The target is tyrosine--tRNA ligase from Pseudomonadota.

Target sequence: MWLDPKKTSPYKFYQFWINTADADVYRFLKFFTFMDIAEINALEEEDKNSGKAPRAQYVLAEQVTRLVHGEEGLEAAKRITESLFNGNLSDLSEADFEQLAQDGVPMIEMEKGADLLQALVDSELQPSRGQARKTVASNAVTINGEKQADPEYVFADSDRLFGRYTLLRRGKKNYCLVCWK

Starting minibinder sequence: GLEEWFEFVGRYLRERGLRPSRRQRDRIYSILEELYEKFGEAVPVGLFEAVVLAVARILERVIRRELAQ

A model of the two together, with the target as the first chain:
């Protein structure tokens, strides 16, 4: 019996490889891809000389994710990555949110009627309602990519994508998906 | 742990009719050892299992290519 690729979403798997350290990525390309050593060395030189972020992690992530999850899985992983980066969730399907809920970002379940401060504390995006209030008032919290500065905000039906999901973000990189009961 | 993942890769290959050489087994172990050291307790077990599956699939293709020569 082999491992079930459905135990890890294509998005989570892709992000694992994207987060490969610069010190490791060229060795991992040698281990996990069929690229010639000359190609890998050329990529390393390009990355070193480009003045831009290295490309190697994306090359690695694409090839390995395609191998394990197929083209469709790779396409979904890339779509989710772009949507989270730019804050525009309009291209995401319900299946994409199912990946996020499975293992893509931290997830909590909440009952309808909850307020924003409760969600920030329950999600552990903030340690207390007091700190959550300050963070909301400083315009550092988004709901589905849109900033919310009202600490008394109560989630509405329009916040529930596909009737079920709301994506919270604190700052640039701290996410939690709320799954409404 | 590491030994369970090494046994999984060996079983994966055996089920596909492949018997890696001692040198190939040593390389497999070395790759898994590095991955386990860097990520084995730092990531969810399901994610590490997917990584091990990727390793097994890649090694199957490498070994088959070597046999075709």

Every structure and binding effect described here comes from computation, and none has been measured.

## Trial 1: E34K

Problem: Does E34K reduce the binder's predicted affinity for the target?

Solution: Yes, it reduces it. The replacement turns a negative charge on the binder's second helix into a positive one. Neither version has a reliable modelled position on the target, so no contact can explain the loss. The starting design remains the baseline.

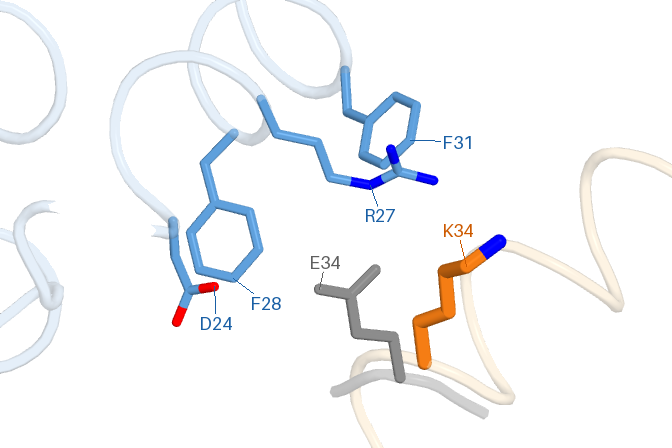
E34K is shown with target Asp24, Arg27, Phe28 and Phe31, with the old side chain gray, the new one orange and the target's residues blue. Dashes in these pictures mark polar contacts in a single prediction; the discussion ignores those that don't recur across predictions.

## Trial 2: E15K/L47N

Problem: Evaluate E15K/L47N: is it predicted to be a better binder, a worse binder, or equivalent?

Solution: A worse binder. One replacement reverses a charge on the first helix, and the other puts a polar amide in place of a hydrophobic side chain on the third. The binder's placement is uncertain before and after, and either change could be responsible. Neither is kept.

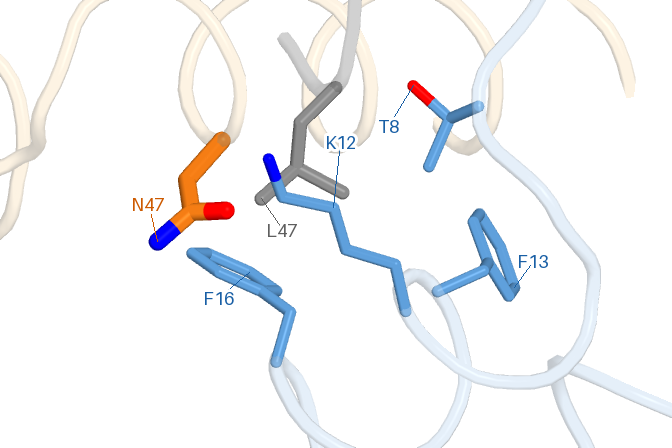
L47N is shown with target Thr8, Lys12, Phe13 and Phe16.

## Trial 3: E34G

Problem: What verdict would you give E34G for binding the target?

Solution: Unfavourable; predicted binding goes down. Glycine removes the acidic side chain and tends to loosen a helix. Since lysine also fares worse here, the glutamate itself may be useful, though there is no dependable model of the complex to show how. The baseline keeps Glu34.

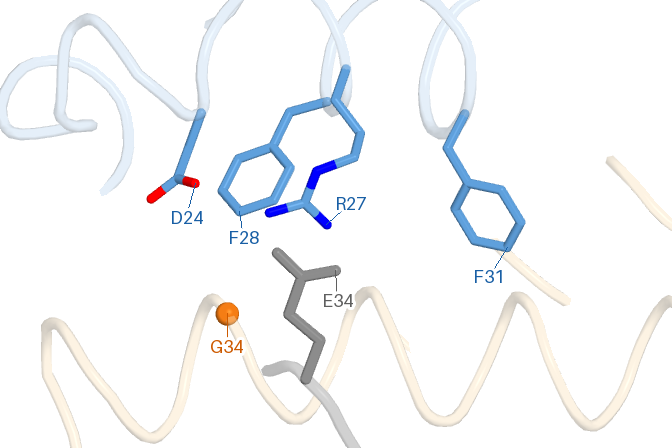
E34G is shown with target Asp24, Arg27, Phe28 and Phe31.

## Trial 4: W5Y/R61L

Problem: Can you tell me whether the W5Y/R61L variant gains or loses affinity for the target?

Solution: It gains a great deal of predicted affinity. The binder now takes up a well-defined position, with Tyr5 on its first helix against target Met1 and Leu61 on its third against target Phe34. Leucine plausibly suits that aromatic ring better than charged arginine does, and tyrosine may fit where tryptophan is too bulky, but their contributions cannot be separated. Both enter the baseline.

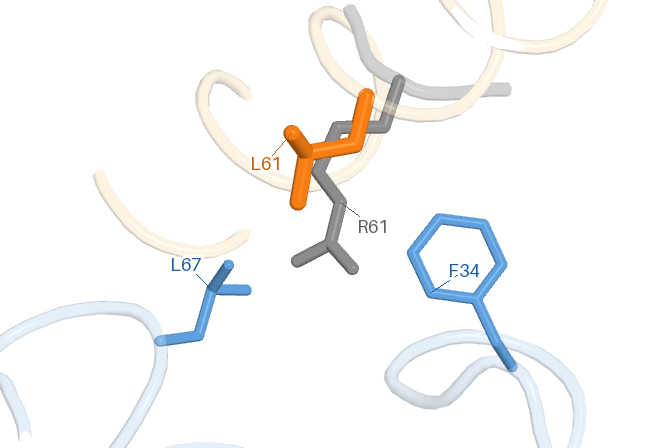
R61L is shown with target Phe34 and Leu67.

## Trial 5: E4I

Problem: Does E4I reduce the binder's computed affinity?

Solution: Yes, it reduces it sharply. On the first helix, Glu4 rests against target Met1, whereas Ile4 meets target Trp2. Farther away, binder Leu47 trades target Phe13 for Lys12, and binder Arg27 and Ile31 pick up target Phe31 and Phe32, respectively. The binder may be settling into a poorer fit despite those new contacts. Glu4 stays.

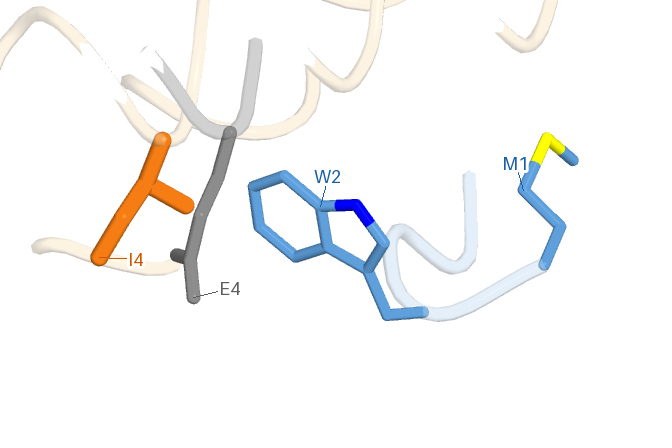
E4I is shown with target Met1 and Trp2.

## Trial 6: A54E

Problem: How do you evaluate A54E: better binder, worse binder, or equivalent?

Solution: A far worse binder, by prediction. Ala54, on the third helix, sits against target Phe32. The longer glutamate reaches target Val64, Leu67 and Val68 instead, and binder Arg57 loses its packing against that leucine. Placing a charge among hydrophobic side chains probably costs more than a new contact between binder Ile31 and target Phe32 can repay. The baseline is unchanged.

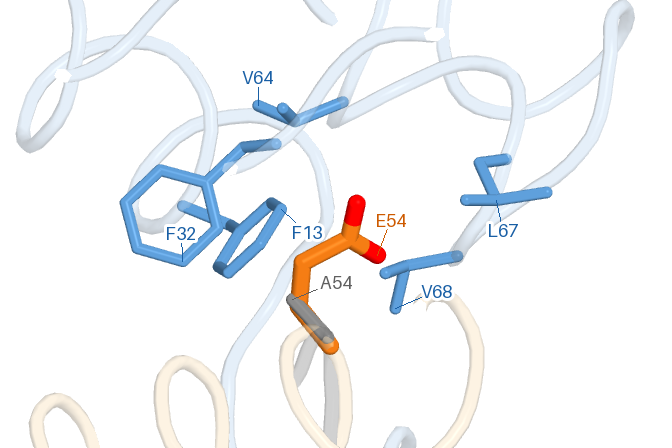
A54E is shown with target Phe13, Phe32, Val64, Leu67 and Val68.

## Trial 7: V51R

Problem: What is your verdict on V51R for binding the target?

Solution: Unfavourable; predicted binding falls steeply. Val51, on the third helix, nestles against target Phe16 and Trp17. With arginine there, the binder can no longer be placed reliably. A long, charged side chain is probably hard to accommodate against these two rings, and the replacement is dropped.

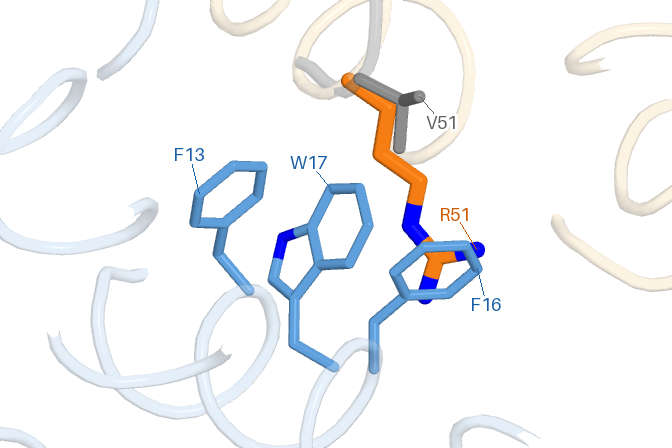
V51R, overlaid on the baseline's pose, is shown with target Phe13, Phe16 and Trp17.

## Trial 8: V51I

Problem: Does the V51I variant gain or lose affinity for the target?

Solution: It gains predicted affinity by a wide margin. Isoleucine keeps valine's branch next to the backbone and adds one carbon, still touching target Phe16 and Trp17. Elsewhere, binder Arg27 and Ile58 now meet target Phe31, and binder Glu49 forms a salt bridge with target Lys7. A fuller fit at this one site may seat the whole binder better. Ile51 joins the baseline.

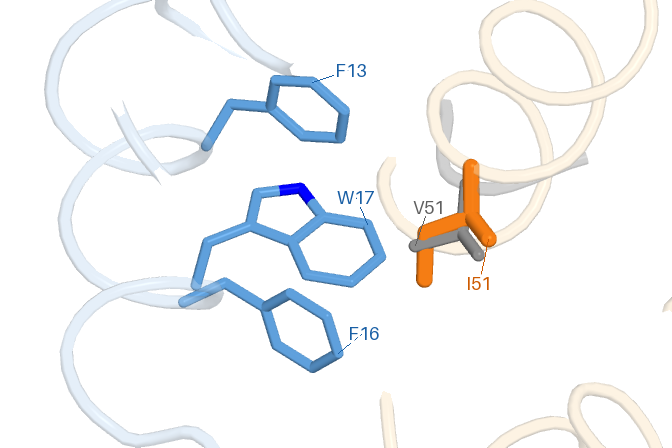
V51I is shown with target Phe13, Phe16 and Trp17.

## Trial 9: A42T

Problem: Does A42T reduce the binder's predicted affinity?

Solution: No, it leaves it about as it is. Position 42, on the second helix, makes no lasting contact with the target as either alanine or threonine, so the added hydroxyl and bulk presumably have little to act on. The baseline keeps Ala42.

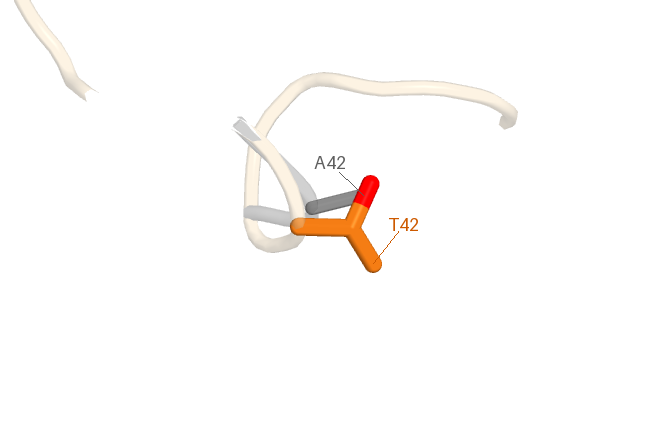
A42T is shown with no target residue near enough to draw.

## Trial 10: I51A

Problem: Evaluate I51A: is it expected to bind better, worse, or equally well?

Solution: Far worse. Alanine lacks most of the side chain that Ile51 presses against target Phe16 and Trp17, and the modelled complex loses its clear arrangement. Being nonpolar is apparently not enough here, since the side chain also seems to need the bulk to reach the rings. Ile51 stays.

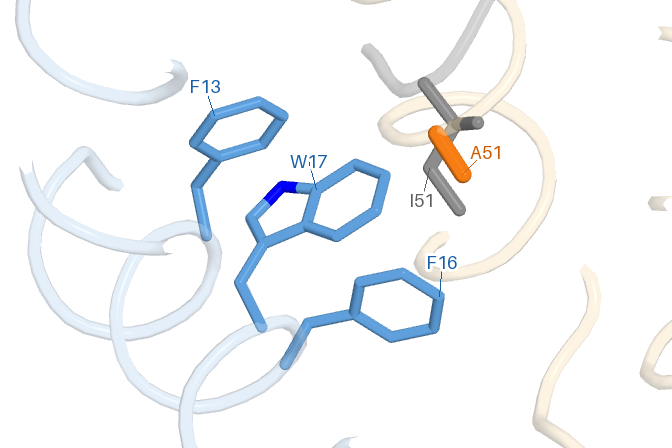
I51A is shown with target Phe13, Phe16 and Trp17.

## Trial 11: F8Y

Problem: What verdict would you give F8Y?

Solution: Neutral; predicted binding is essentially flat. Either ring at this first-helix position lies against target Leu3, which may be why the added hydroxyl is tolerated. Binder Arg11 loses its hydrogen bond to the backbone of target Met1, and binder Leu47 its packing with target Thr8, at no evident cost. The baseline retains Phe8.

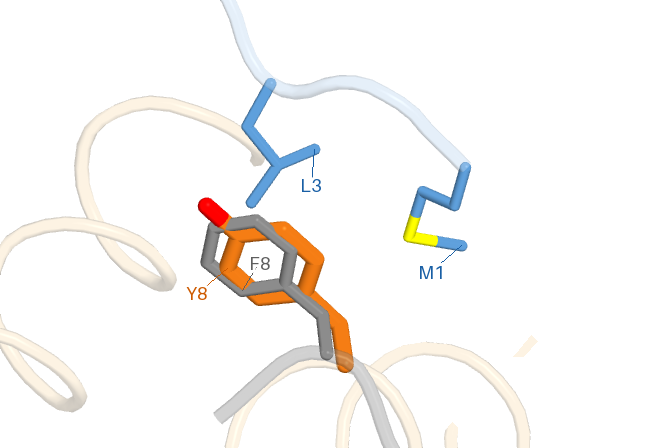
F8Y is shown with target Met1 and Leu3.

## Trial 12: A54V/L61E

Problem: Tell me, does the A54V/L61E variant gain or lose affinity?

Solution: It suffers a large loss of predicted affinity. Both replacements lie on the third helix. Val54 keeps alanine's contact with target Phe32 and adds Phe13 and Val64, while Glu61 stays against target Phe34. On the second helix, binder Arg27 and Ile31 come away from target Phe31, and binder Leu35 shifts from target Phe28 to Phe32.

Valine may act as a wedge in a tight space, or glutamate may be a poor partner for a nonpolar ring. This trial cannot distinguish the two, and neither is carried forward.

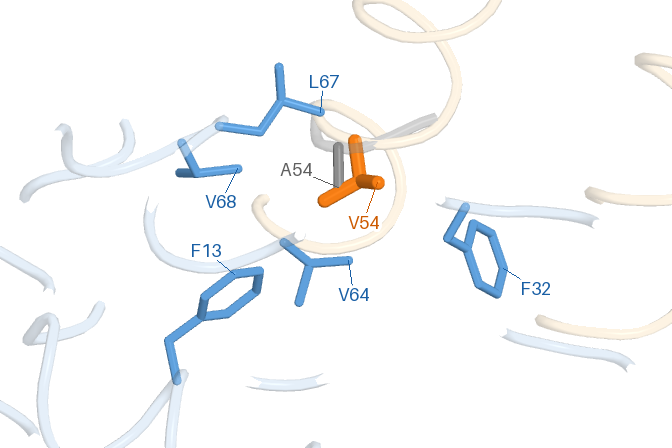
A54V is shown with target Phe13, Phe32, Val64, Leu67 and Val68.

## Trial 13: I31M

Problem: Does I31M reduce the binder's modelled affinity for the target?

Solution: Yes, it reduces it. Both side chains reach from the second helix to target Phe31, so the contacts alone do not explain the drop. Methionine is more flexible and may pay more to be held still against the ring. The baseline keeps Ile31.

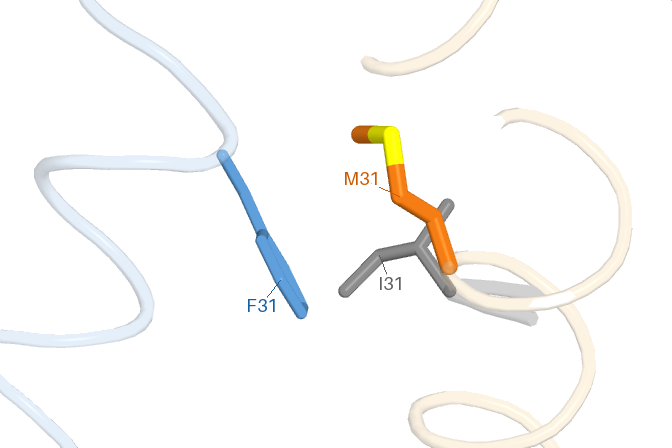
I31M is shown with target Phe31.

## Trial 14: K38N

Problem: Evaluate K38N: better binder, worse binder, or equivalent?

Solution: A much worse binder in the prediction. Lys38, on the second helix, forms a salt bridge with target Asp24, although it also lies near the positive charge of target Arg27. Asparagine is shorter and neutral, and with it the binder's position becomes uncertain. This suggests that the salt bridge outweighs the nearby repulsion. Lys38 stays.

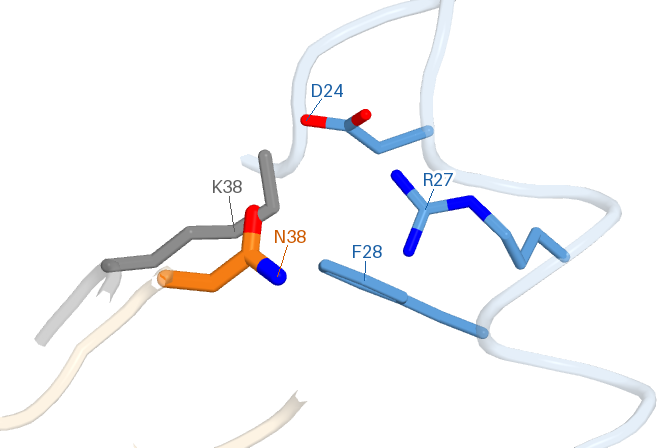
K38N is shown with target Asp24, Arg27 and Phe28.

## Trial 15: R27Y/E34L

Problem: What verdict would you give R27Y/E34L for binding the target?

Solution: Unfavourable; computed binding drops a long way. On the second helix, binder Arg27 lies against target Phe31, which Tyr27 only grazes. Binder Glu34, though near the like charge of target Asp24, forms a salt bridge with the target's own Arg27. Leu34 gives this up and touches target Phe31, while binder Val55 and Ile58 lose that ring.

A lost salt bridge would fit the poorer results with lysine and glycine at position 34, but the tyrosine may contribute too. The baseline stands.

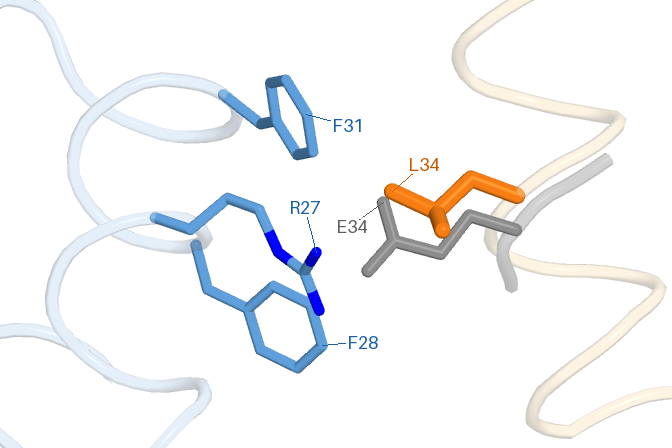
E34L is shown with target Arg27, Phe28 and Phe31.

## Trial 16: I51L

Problem: Would you say the I51L variant gains or loses affinity?

Solution: It loses predicted affinity, and heavily. Leucine has the same atoms as isoleucine and still touches target Phe16 and Trp17, but it branches one carbon farther out. Binder Arg27 loses target Phe31, binder Leu35 slides from target Phe28 to Phe32, and binder Glu34 moves away from target Asp24. The shape at position 51 thus appears to influence how the second helix sits. Ile51 remains.

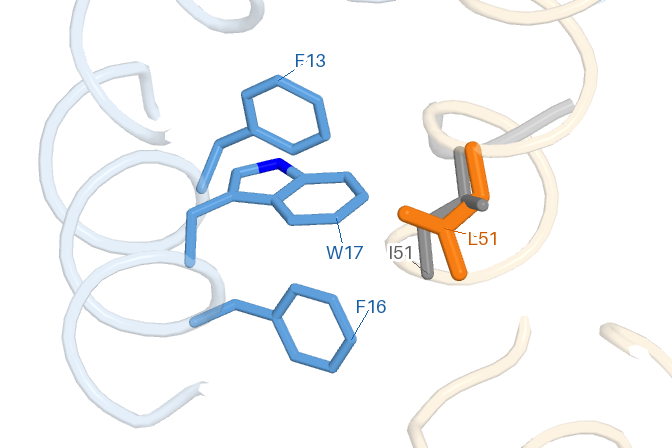
I51L is shown with target Phe13, Phe16 and Trp17.

## Trial 17: L59S

Problem: Does L59S reduce the binder's predicted affinity for the target?

Solution: No, it raises it. Leu59, on the third helix, leans on target Phe31, whereas the small, polar serine hardly reaches it. Less contact does not readily explain a gain. One possibility is that removing bulk leaves more room for the other binder side chains around that ring. Ser59 enters the baseline.

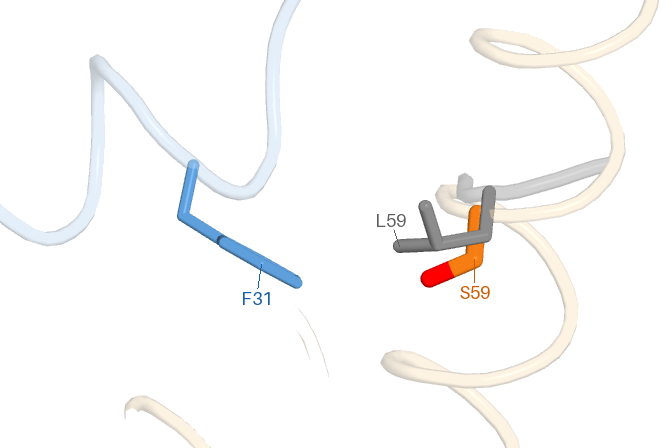
L59S is shown with target Phe31.

## Trial 18: F39Y/L47I

Problem: How would you evaluate F39Y/L47I: better binder, worse binder, or equivalent?

Solution: About equivalent in predicted binding. On the second helix, Tyr39 keeps phenylalanine's contacts with target Phe16 and Phe28. On the third, Ile47 preserves the backbone hydrogen bond to target Thr8 and the packing with Phe16, but its side chain leaves target Thr8 and Phe13 for Lys12.

Several second-helix contacts also shift, with binder Leu35 gaining target Phe32 and binder Arg27 losing target Phe31. The two replacements may each be mild or may offset one another, and neither is kept.

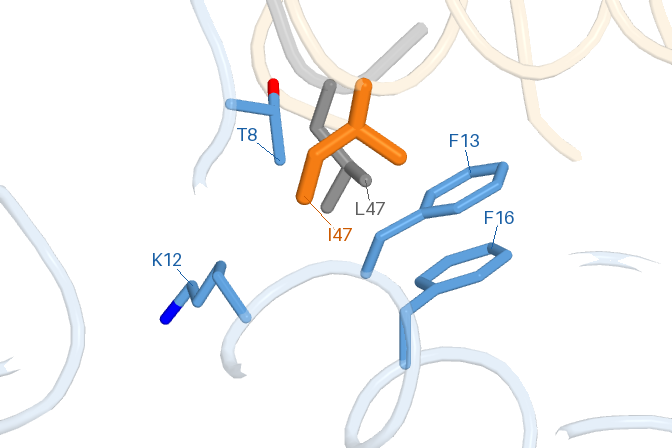
L47I is shown with target Thr8, Lys12, Phe13 and Phe16.

## What the target wants

The best design overall carries W5Y/V51I/L59S/R61L. It has a confidently modelled interface and is predicted to bind far better than the starting design.

Final sequence: GLEEYFEFVGRYLRERGLRPSRRQRDRIYSILEELYEKFGEAVPVGLFEAIVLAVARISELVIRRELAQ

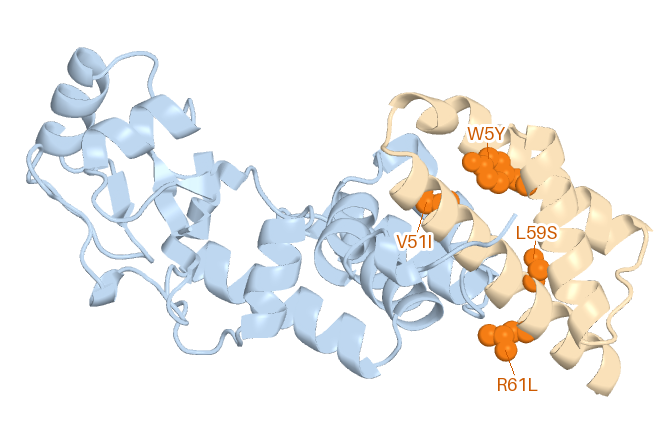
The final complex is shown with the target pale blue, the binder pale orange and the side chains that differ from the start as orange spheres.

The predictions favour a closely fitted hydrophobic face on the binder's third helix. Position 51, against target Phe16 and Trp17, does best with isoleucine, while valine, leucine, alanine and arginine all fall far short. Small alanine is favoured at 54, against target Phe32. Leucine at 61 joins binder Ile58, Val62 and Arg65 around target Phe34, although its benefit is seen only together with Tyr5. At 59, serine is preferred to leucine even though it touches the target less.

On the second helix, the predictions favour isoleucine over methionine at 31, with binder Leu35 and Phe39 covering target Phe28. They also favour keeping two complementary charges, binder Lys38 for target Asp24 and binder Glu34 for target Arg27. On the first helix, binder Glu4, Tyr5 and Phe8 gather around target Met1, and glutamate is much preferred to isoleucine at 4. Conservative changes at 8 and 42, or at 39 and 47 together, make little computed difference.

The models argue against putting charge into the hydrophobic face, removing either second-helix salt bridge, or shrinking or reshaping Ile51. They also warn against adding hydrophobic bulk simply to make contacts, since several variants reach new target residues and are still predicted to bind much worse.